Target, 6,7-dimethyl-8-ribityllumazine synthase from Pseudomonadota: MDQFQNNNTPHFAPRIAFIQARWHAEIVDQCRIGFEGELKSQGITAGRFDVYDVPGSFDIPLLAKKLAETGQYDAIVATGLVVDGGIYRHDFVAGTVVNALLTAQMETGVPMLSAVLTPHHFQETTQHIDFFTKHFLIKGQEAARACLQIIRTFQQVAELSAA

Starting design, a 67-residue minibinder: SEEKIERLIEIYEEAFRENGLEEFREEMEEAIEKAREEWREHGGSLEPAAYILLYMLIKLTNLRLQR

Folding the sequences together gives this model.
């Protein structure tokens, strides 16, 4: 990594907790892979990237809040795939998770990003699995770019407020 | 300090742009107006304004990530 040349450039050392739901893990794992790949492509060599597994997407908000309360993370990122298995609409379920994360971030002051996707027409066909596998990889890359920018924005605001 | 609130707004406008949130331009502009209002109402403190802008940045980023 060449960003730290002898010119006293500040280190960027993001501390990230990454929560991944295990339902449809073969698809959801691509989000983590894309996220990690984007960190590498941006040359991120310092900080921490801790991965946490939860059974399903409804398990995300409580863990995210507890992780934020440790004070060890600059951002929490969560991913999962929610499909309609019966009575409840899957978009309602994803909305509930996102709202709970928004509440937890405002309570803790730690930004929380959600790549919890709820496709309207998911079927366990080869075509859908291939599509969502590729889609989750891209979402992981997008979430990493957003996560890093948001951490940098927090640092800029903290520096302005301290000045 | 009027210079600090303008700089804060510039930081968030850049963040909105870099996160590709142009489809939410109206929401961004409303948040900026509310942030200026909170800044005035709290004696020029930056913290209430920053809180509103951060909230909206994260909310809109999450909406974009779901698409």
């Amino acid at each position: 990594m060449d960003q730290f040349q002898n010119n006293n450039t500040p280190h960027f050392a993001p501390r990230i907790a990454f929560i991944q739901a295990r339902w449809h893990a073969e698809i959801v794992d691509q989000c983590r892979i894309g996220f990690e790949g984007e960190l590498k492509s941006q040359g991120i060599t310092a900080g921490r990237f801790d991965v946490y597994d939860v059974p399903g997407s409804f398990d995300i908000p409580l863990l995210a809040k507890k992780l934020a309360e440790t004070g060890q993370y600059d951002a929490i990122v969560a991913t999962g795939l929610v499909v309609d298995g019966g009575i409840y609409r899957h978009d309602f379920v994803a909305g509930t998770v996102v709202n709970a994360l928004l509440t937890a971030q405002m309570e803790t002051g730690v930004p929380m990003l959600s790549a919890v996707l709820t496709p309207h027409h998911f079927q366990e066909t080869t075509q859908h699995i291939d599509f969502f596998t590729k889609h989750f990889l891209i979402k992981g890359q997008e979430a990493a770019r957003a996560c890093l920018q948001i951490i940098r924005t927090f640092q800029q605001v903290a520096e302005l407020s301290a000045a | 300090s009027e210079e600090k609130i303008e700089r804060l707004i510039e930081i968030y406008e850049e963040a909105f742009r870099e996160n590709g949130l142009e489809e939410f331009r109206e929401e961004m502009e409303e948040a900026i107006e509310k942030a200026r209002e909170e800044w005035r109402e709290h004696g020029g403190s930056l913290e209430p304004a920053a809180y509103i802008l951060l909230y909206m940045l994260i909310k809109l980023t999450n909406l974009r990530l779901q698409r």

The site is largely helical and hydrophobic. The binder's first helix lies along target residues Gln149, Thr153, Gln156, Val157 and Leu160. Its third helix covers Met106, Ile150 and Phe154, then reaches a strand at Met112 to Ser114. Below, residues numbered up to 67 are the binder's, and higher numbers are the target's.

All structures and binding effects here are computed, not measured. Each mutant is built on and compared with the baseline, the best design so far.

## Lys4Asn + Thr61Trp

This mutant is a much poorer predicted binder. Asn4 loses lysine's hydrogen bond to the Ala163 backbone and only grazes Leu160. Trp61 trades Ile150 for Leu113, Glu142, Ala143 and Ala146, while neighboring Asn62 loses its bond to Met112. The bulky ring may disturb the fit against the strand.

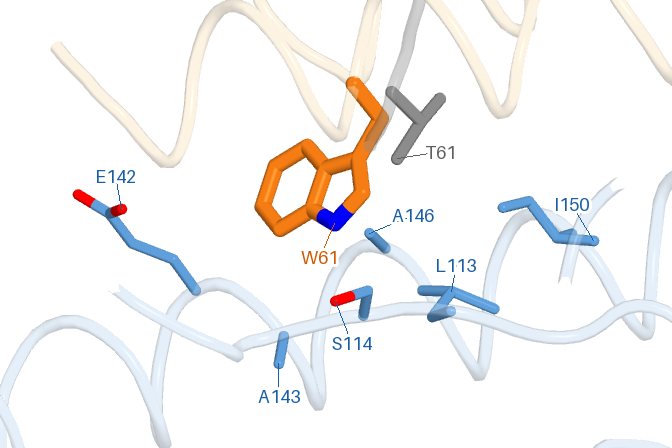
Thr61Trp near Leu113, Ala146 and Ile150, with the old side chain gray, the new one orange and target residues blue. These views use one predicted model apiece and draw its polar contacts as dashes; the text follows the consensus of the predictions, so the two can differ.

## Lys4Glu + Arg64Lys

Predicted binding is weaker. Glu4 also gives up the Ala163 bond and most contact with Leu160. Lys64 gains a backbone hydrogen bond to Lys139, which may not make up for the loss.

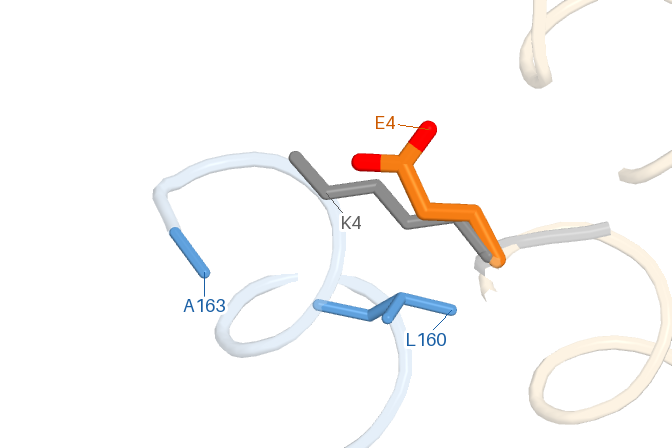
Lys4Glu beside Leu160 and Ala163.

## Ile11Tyr + Leu57Ile

The calculation disfavors this pair. Tyr11 keeps Gln156 and reaches Leu160, but Leu8 loses that same contact. Ile57, branched closer to the backbone than leucine, no longer holds against Ile150.

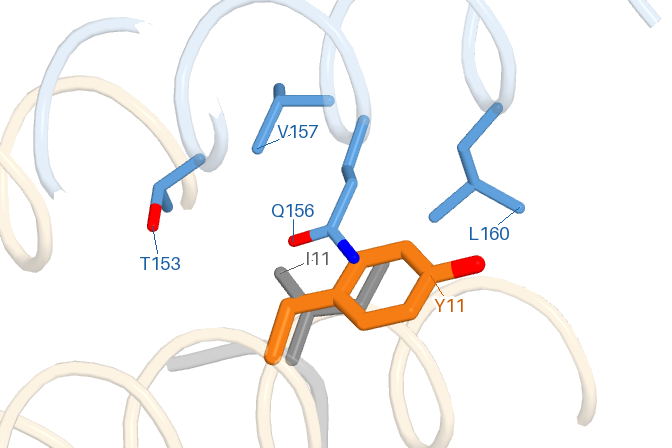
Ile11Tyr with Gln156 and Leu160.

## Ile58Leu + Asn62Asp

These swaps are predicted to diminish binding. Leu58 keeps isoleucine's partners, Gln105, Pro111 and Ile150. Asn62 had bonded to the backbone of both Met112 and Ser114 while resting on Leu113, and Asp62 retains only the Ser114 bond. An amide can donate and accept hydrogen bonds, whereas a carboxylate only accepts, which may explain the loss.

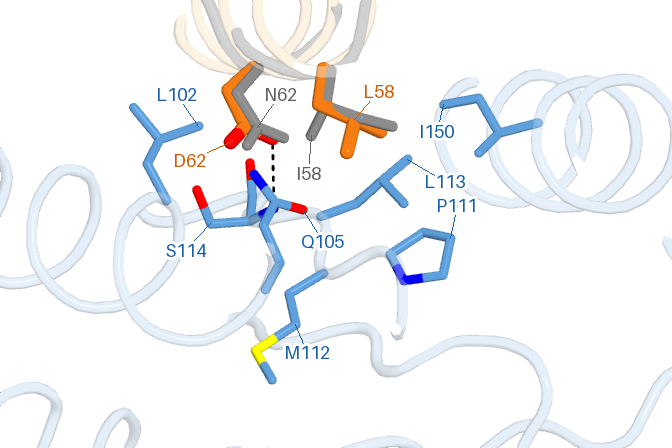
Ile58Leu + Asn62Asp near Gln105, Met112 and Ser114.

## Tyr51Trp + Ile58His

Predicted binding is far weaker. Trp51 sits on Met106 as tyrosine did. His58 bonds to Gln105 and the Met112 backbone but leaves Pro111 and Ile150. Either larger ring could be an awkward fit.

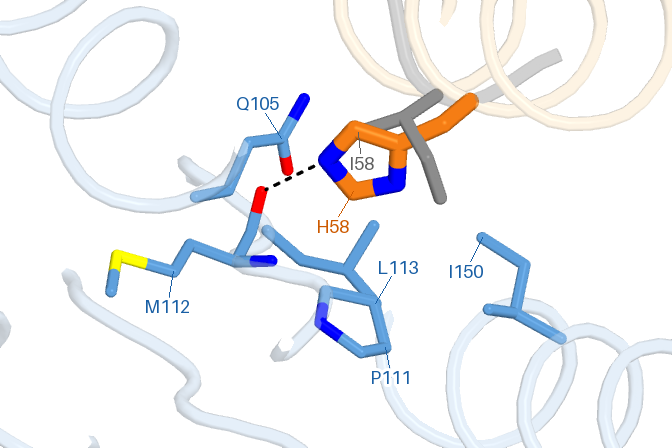
Ile58His among Gln105, Met112 and Ile150.

## Glu18Thr + Leu65Phe

This combination is strongly disfavored by the calculation. Thr18 loses glutamate's hydrogen bond to Gln149 and hardly reaches that residue. Phe65 keeps leucine's contacts and adds Ala115 and Ala146, so touching more of the target is no guarantee of a better prediction.

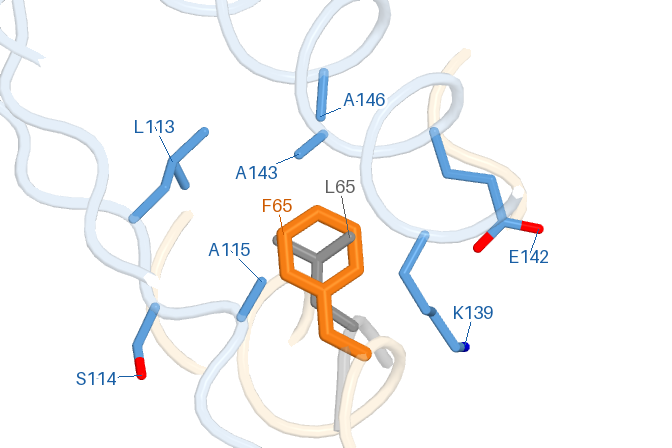
Leu65Phe beside Glu142, Ala143 and Ala146.

## Leu46Arg + Tyr55Phe

The result is a much poorer predicted binder. Arg46 stays on Leu160 and bonds to its backbone, while Lys4 loses its contact there. Phe55 still rests on Met106. A charge beside the greasy Leu160 may be costly, but the contacts do not explain so large a drop.

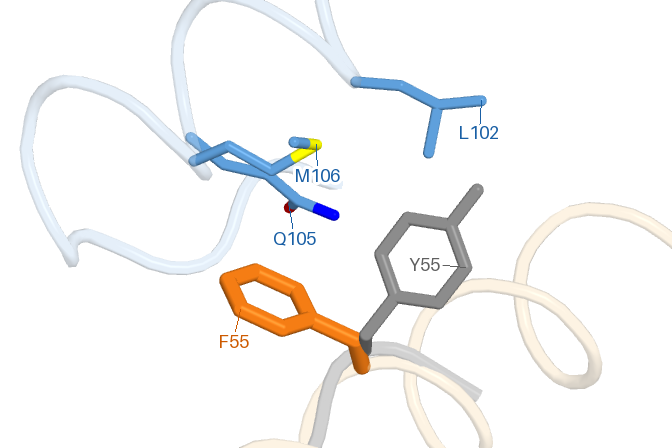
Tyr55Phe near Leu102 and Met106.

## Asn62Trp + Gln66Tyr

The pair is predicted to diminish binding sharply. Trp62 spreads over Val98, Leu101, Leu102 and the strand, keeping the Met112 bond but losing the one to Ser114. Tyr66 settles on Val98, which glutamine only brushed. The added hydrophobic surface seems a poor substitute for asparagine's polar fit.

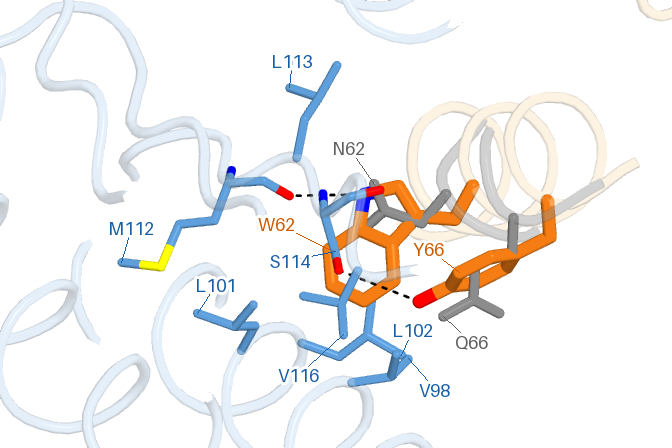
Asn62Trp + Gln66Tyr near Val98, Leu102 and Met112 to Ser114.

## Asn19Leu + Ile58Thr

The calculation favors this mutant. Asn19 leaned only on Gln149, while Leu19 also reaches Ala146 and Ile150, nonpolar partners that suit it. Thr58 has less hydrophobic reach than isoleucine but hydrogen-bonds to Gln105. Histidine made that bond too, so threonine's compactness may matter. Either swap could drive the gain, and both enter the baseline.

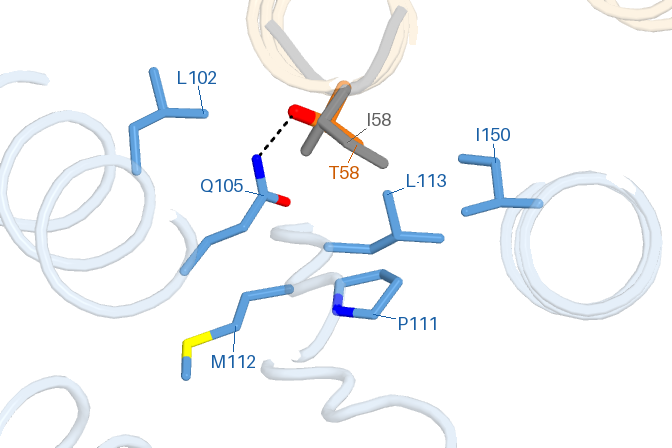
Ile58Thr with Gln105, Pro111 and Ile150.

## Glu18Ala + Leu54Lys

Predicted binding is stronger. Ala18 still touches Gln149, as glutamate did. Lys54 keeps leucine's contact with Phe154 and adds Met106, plausibly by laying its long carbon chain across them with its charge exposed to water. Both swaps are carried forward.

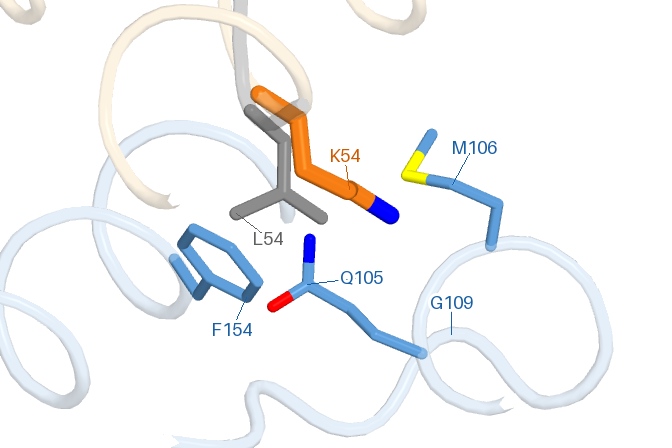
Leu54Lys beside Met106 and Phe154.

## Lys4Ile + Leu19Arg

This mutant is heavily disfavored by the calculation. Ile4 rests on Leu160 but has no polar tip to bond with Ala163. Arg19 shifts from Ala146 to Ile150, bringing a charge to a largely nonpolar patch, and Thr58 loses its own contact with Ile150.

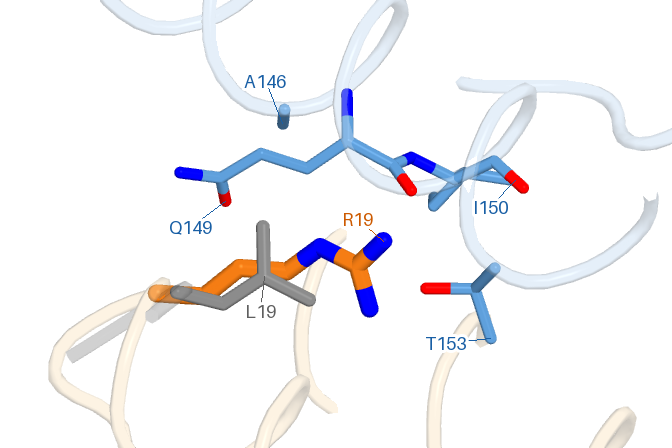
Leu19Arg among Ala146, Gln149 and Ile150.

## Ile11Met + Ala15Ser

The design becomes a poorer predicted binder. Met11 extends from Gln156 to Val157 and Leu160, and Ser15 adds hydrogen bonds to Gln149 and Thr153. The contacts leave the decline unexplained, though serine generally stabilizes a helix less well than alanine.

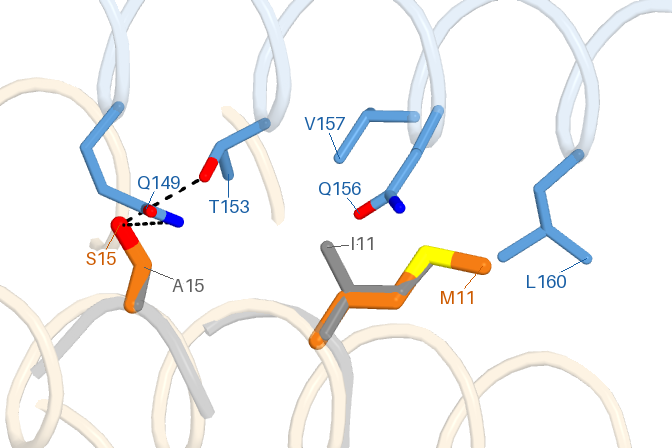
Ile11Met + Ala15Ser along Gln149, Thr153, Gln156 and Leu160.

## Lys4Arg + Leu65Phe

Predicted binding is weaker with this pair. Arg4 bonds to the backbone of Leu160 and Ala163 but no longer nestles against Leu160. Phe65 adds Leu113 and Ala146, while Arg64 loses its backbone bond to Lys139 and Thr58 leaves Ile150. Both mutants carrying Phe65 fare poorly, hinting that the ring is too large.

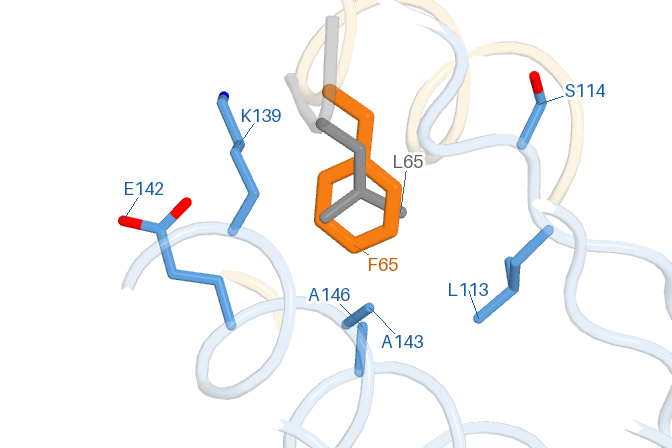
Leu65Phe near Leu113, Glu142 and Ala146.

## Ala18His + Arg67Gln

Predicted binding is essentially unchanged. His18 touches Gln149 as alanine did. Gln67 gains a backbone hydrogen bond to His135, which arginine only skimmed. These positions may be tolerant, and neither swap is kept.

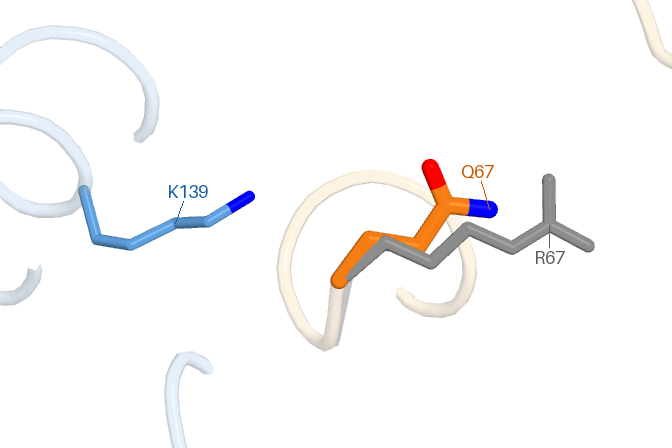
Arg67Gln near Lys139.

## Leu19Met + Asn62Ile

The calculation disfavors these swaps. Met19 keeps Ala146 and Gln149 and reaches Ile150, which Thr58 loses. Ile62 finds Val98 and Leu102, but its side chain cannot hydrogen-bond to the strand, the likelier problem.

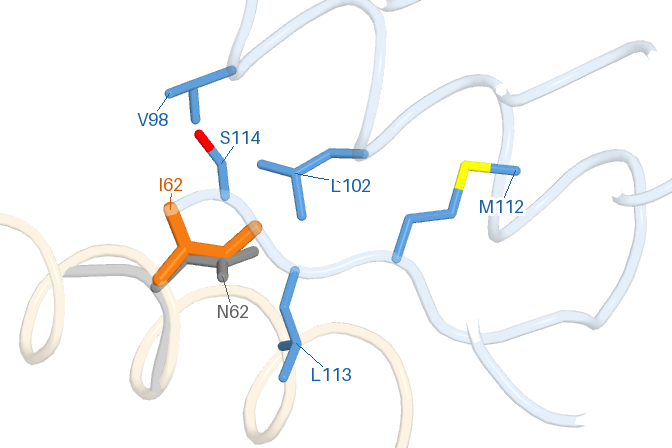
Asn62Ile with Val98, Leu102, Met112 and Ser114.

## Tyr12Phe + Arg64Val

This pair is predicted to boost binding. Phe12 keeps Thr153 and Val157, perhaps benefiting from shedding a hydroxyl that made no bond to the target. Val64 preserves the backbone bond to Lys139 and removes a positive charge near that lysine. Meanwhile, Leu19 regains Ile150, Tyr55 regains Leu102, and Lys54 moves from Met106 to Val157. Both swaps join the baseline.

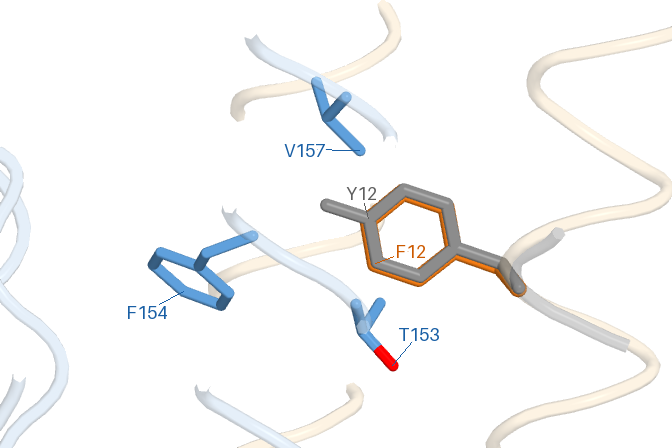
Tyr12Phe beside Thr153 and Val157.

## Leu8Phe + Lys54Asn

The mutant is a poorer predicted binder. Phe8 meets Val157 and Leu160 just as leucine did. The shorter Asn54 keeps Phe154 but loses Val157, and Thr58 slips off Phe154, suggesting that a longer carbon chain suits position 54.

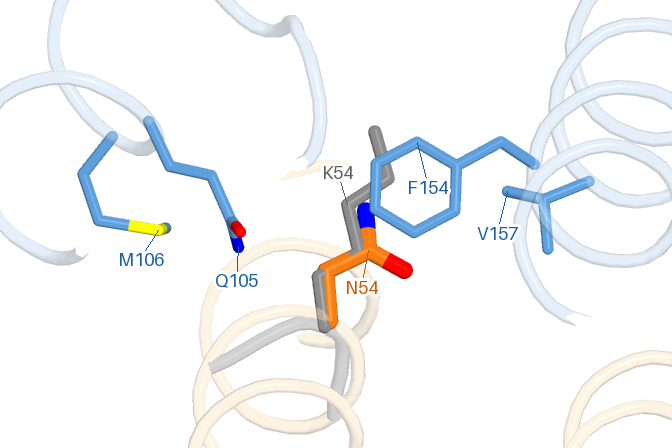
Lys54Asn near Phe154 and Val157.

## What this target wants

The best design carries Tyr12Phe + Glu18Ala + Asn19Leu + Leu54Lys + Ile58Thr + Arg64Val. It is a far better predicted binder than the start, and its interface is modelled with confidence.

Final sequence: SEEKIERLIEIFEEAFRALGLEEFREEMEEAIEKAREEWREHGGSLEPAAYILKYMLTKLTNLVLQR

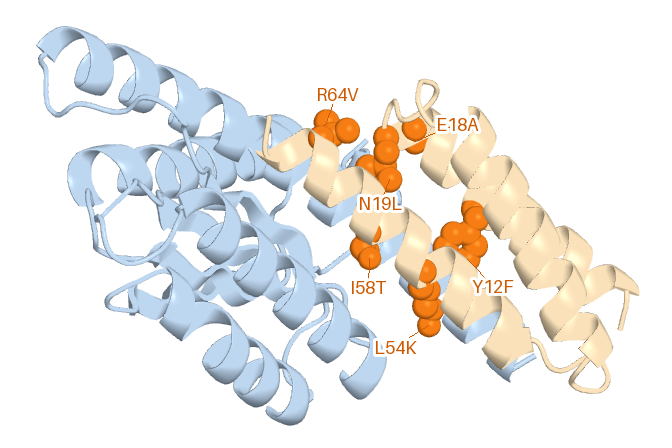
The final complex, with the target pale blue, the binder pale orange and side chains that differ from the start as orange spheres.

Every swap came paired with another, so preferences at single positions are inferences. The predictions favor a nonpolar face on the first helix: Leu8, Ile11, Phe12, Ala15 and Leu19 follow the target helix from Leu160 back to Ala146. On the third helix, Tyr51 and Tyr55 cover Met106, the long chain of Lys54 spans Phe154 and Val157, and Leu65 sits against Leu113, Glu142 and Ala143.

They also favor a few well-placed polar groups: Lys4 bonding to Ala163, a compact Thr58 bonding to Gln105, and Asn62 bonding to the backbone of Met112 and Ser114. Every mutant that replaces Lys4 or Asn62 is disfavored by the calculation. Positions 18 and 64 appear to need no charge.

The predictions argue against large rings at 58, 61, 62 and 65, arginine at 19 or 46, and a short polar side chain at 54. Extra contacts often accompany weaker predicted binding here, so side chains that fit without displacing their neighbors look like the better choice.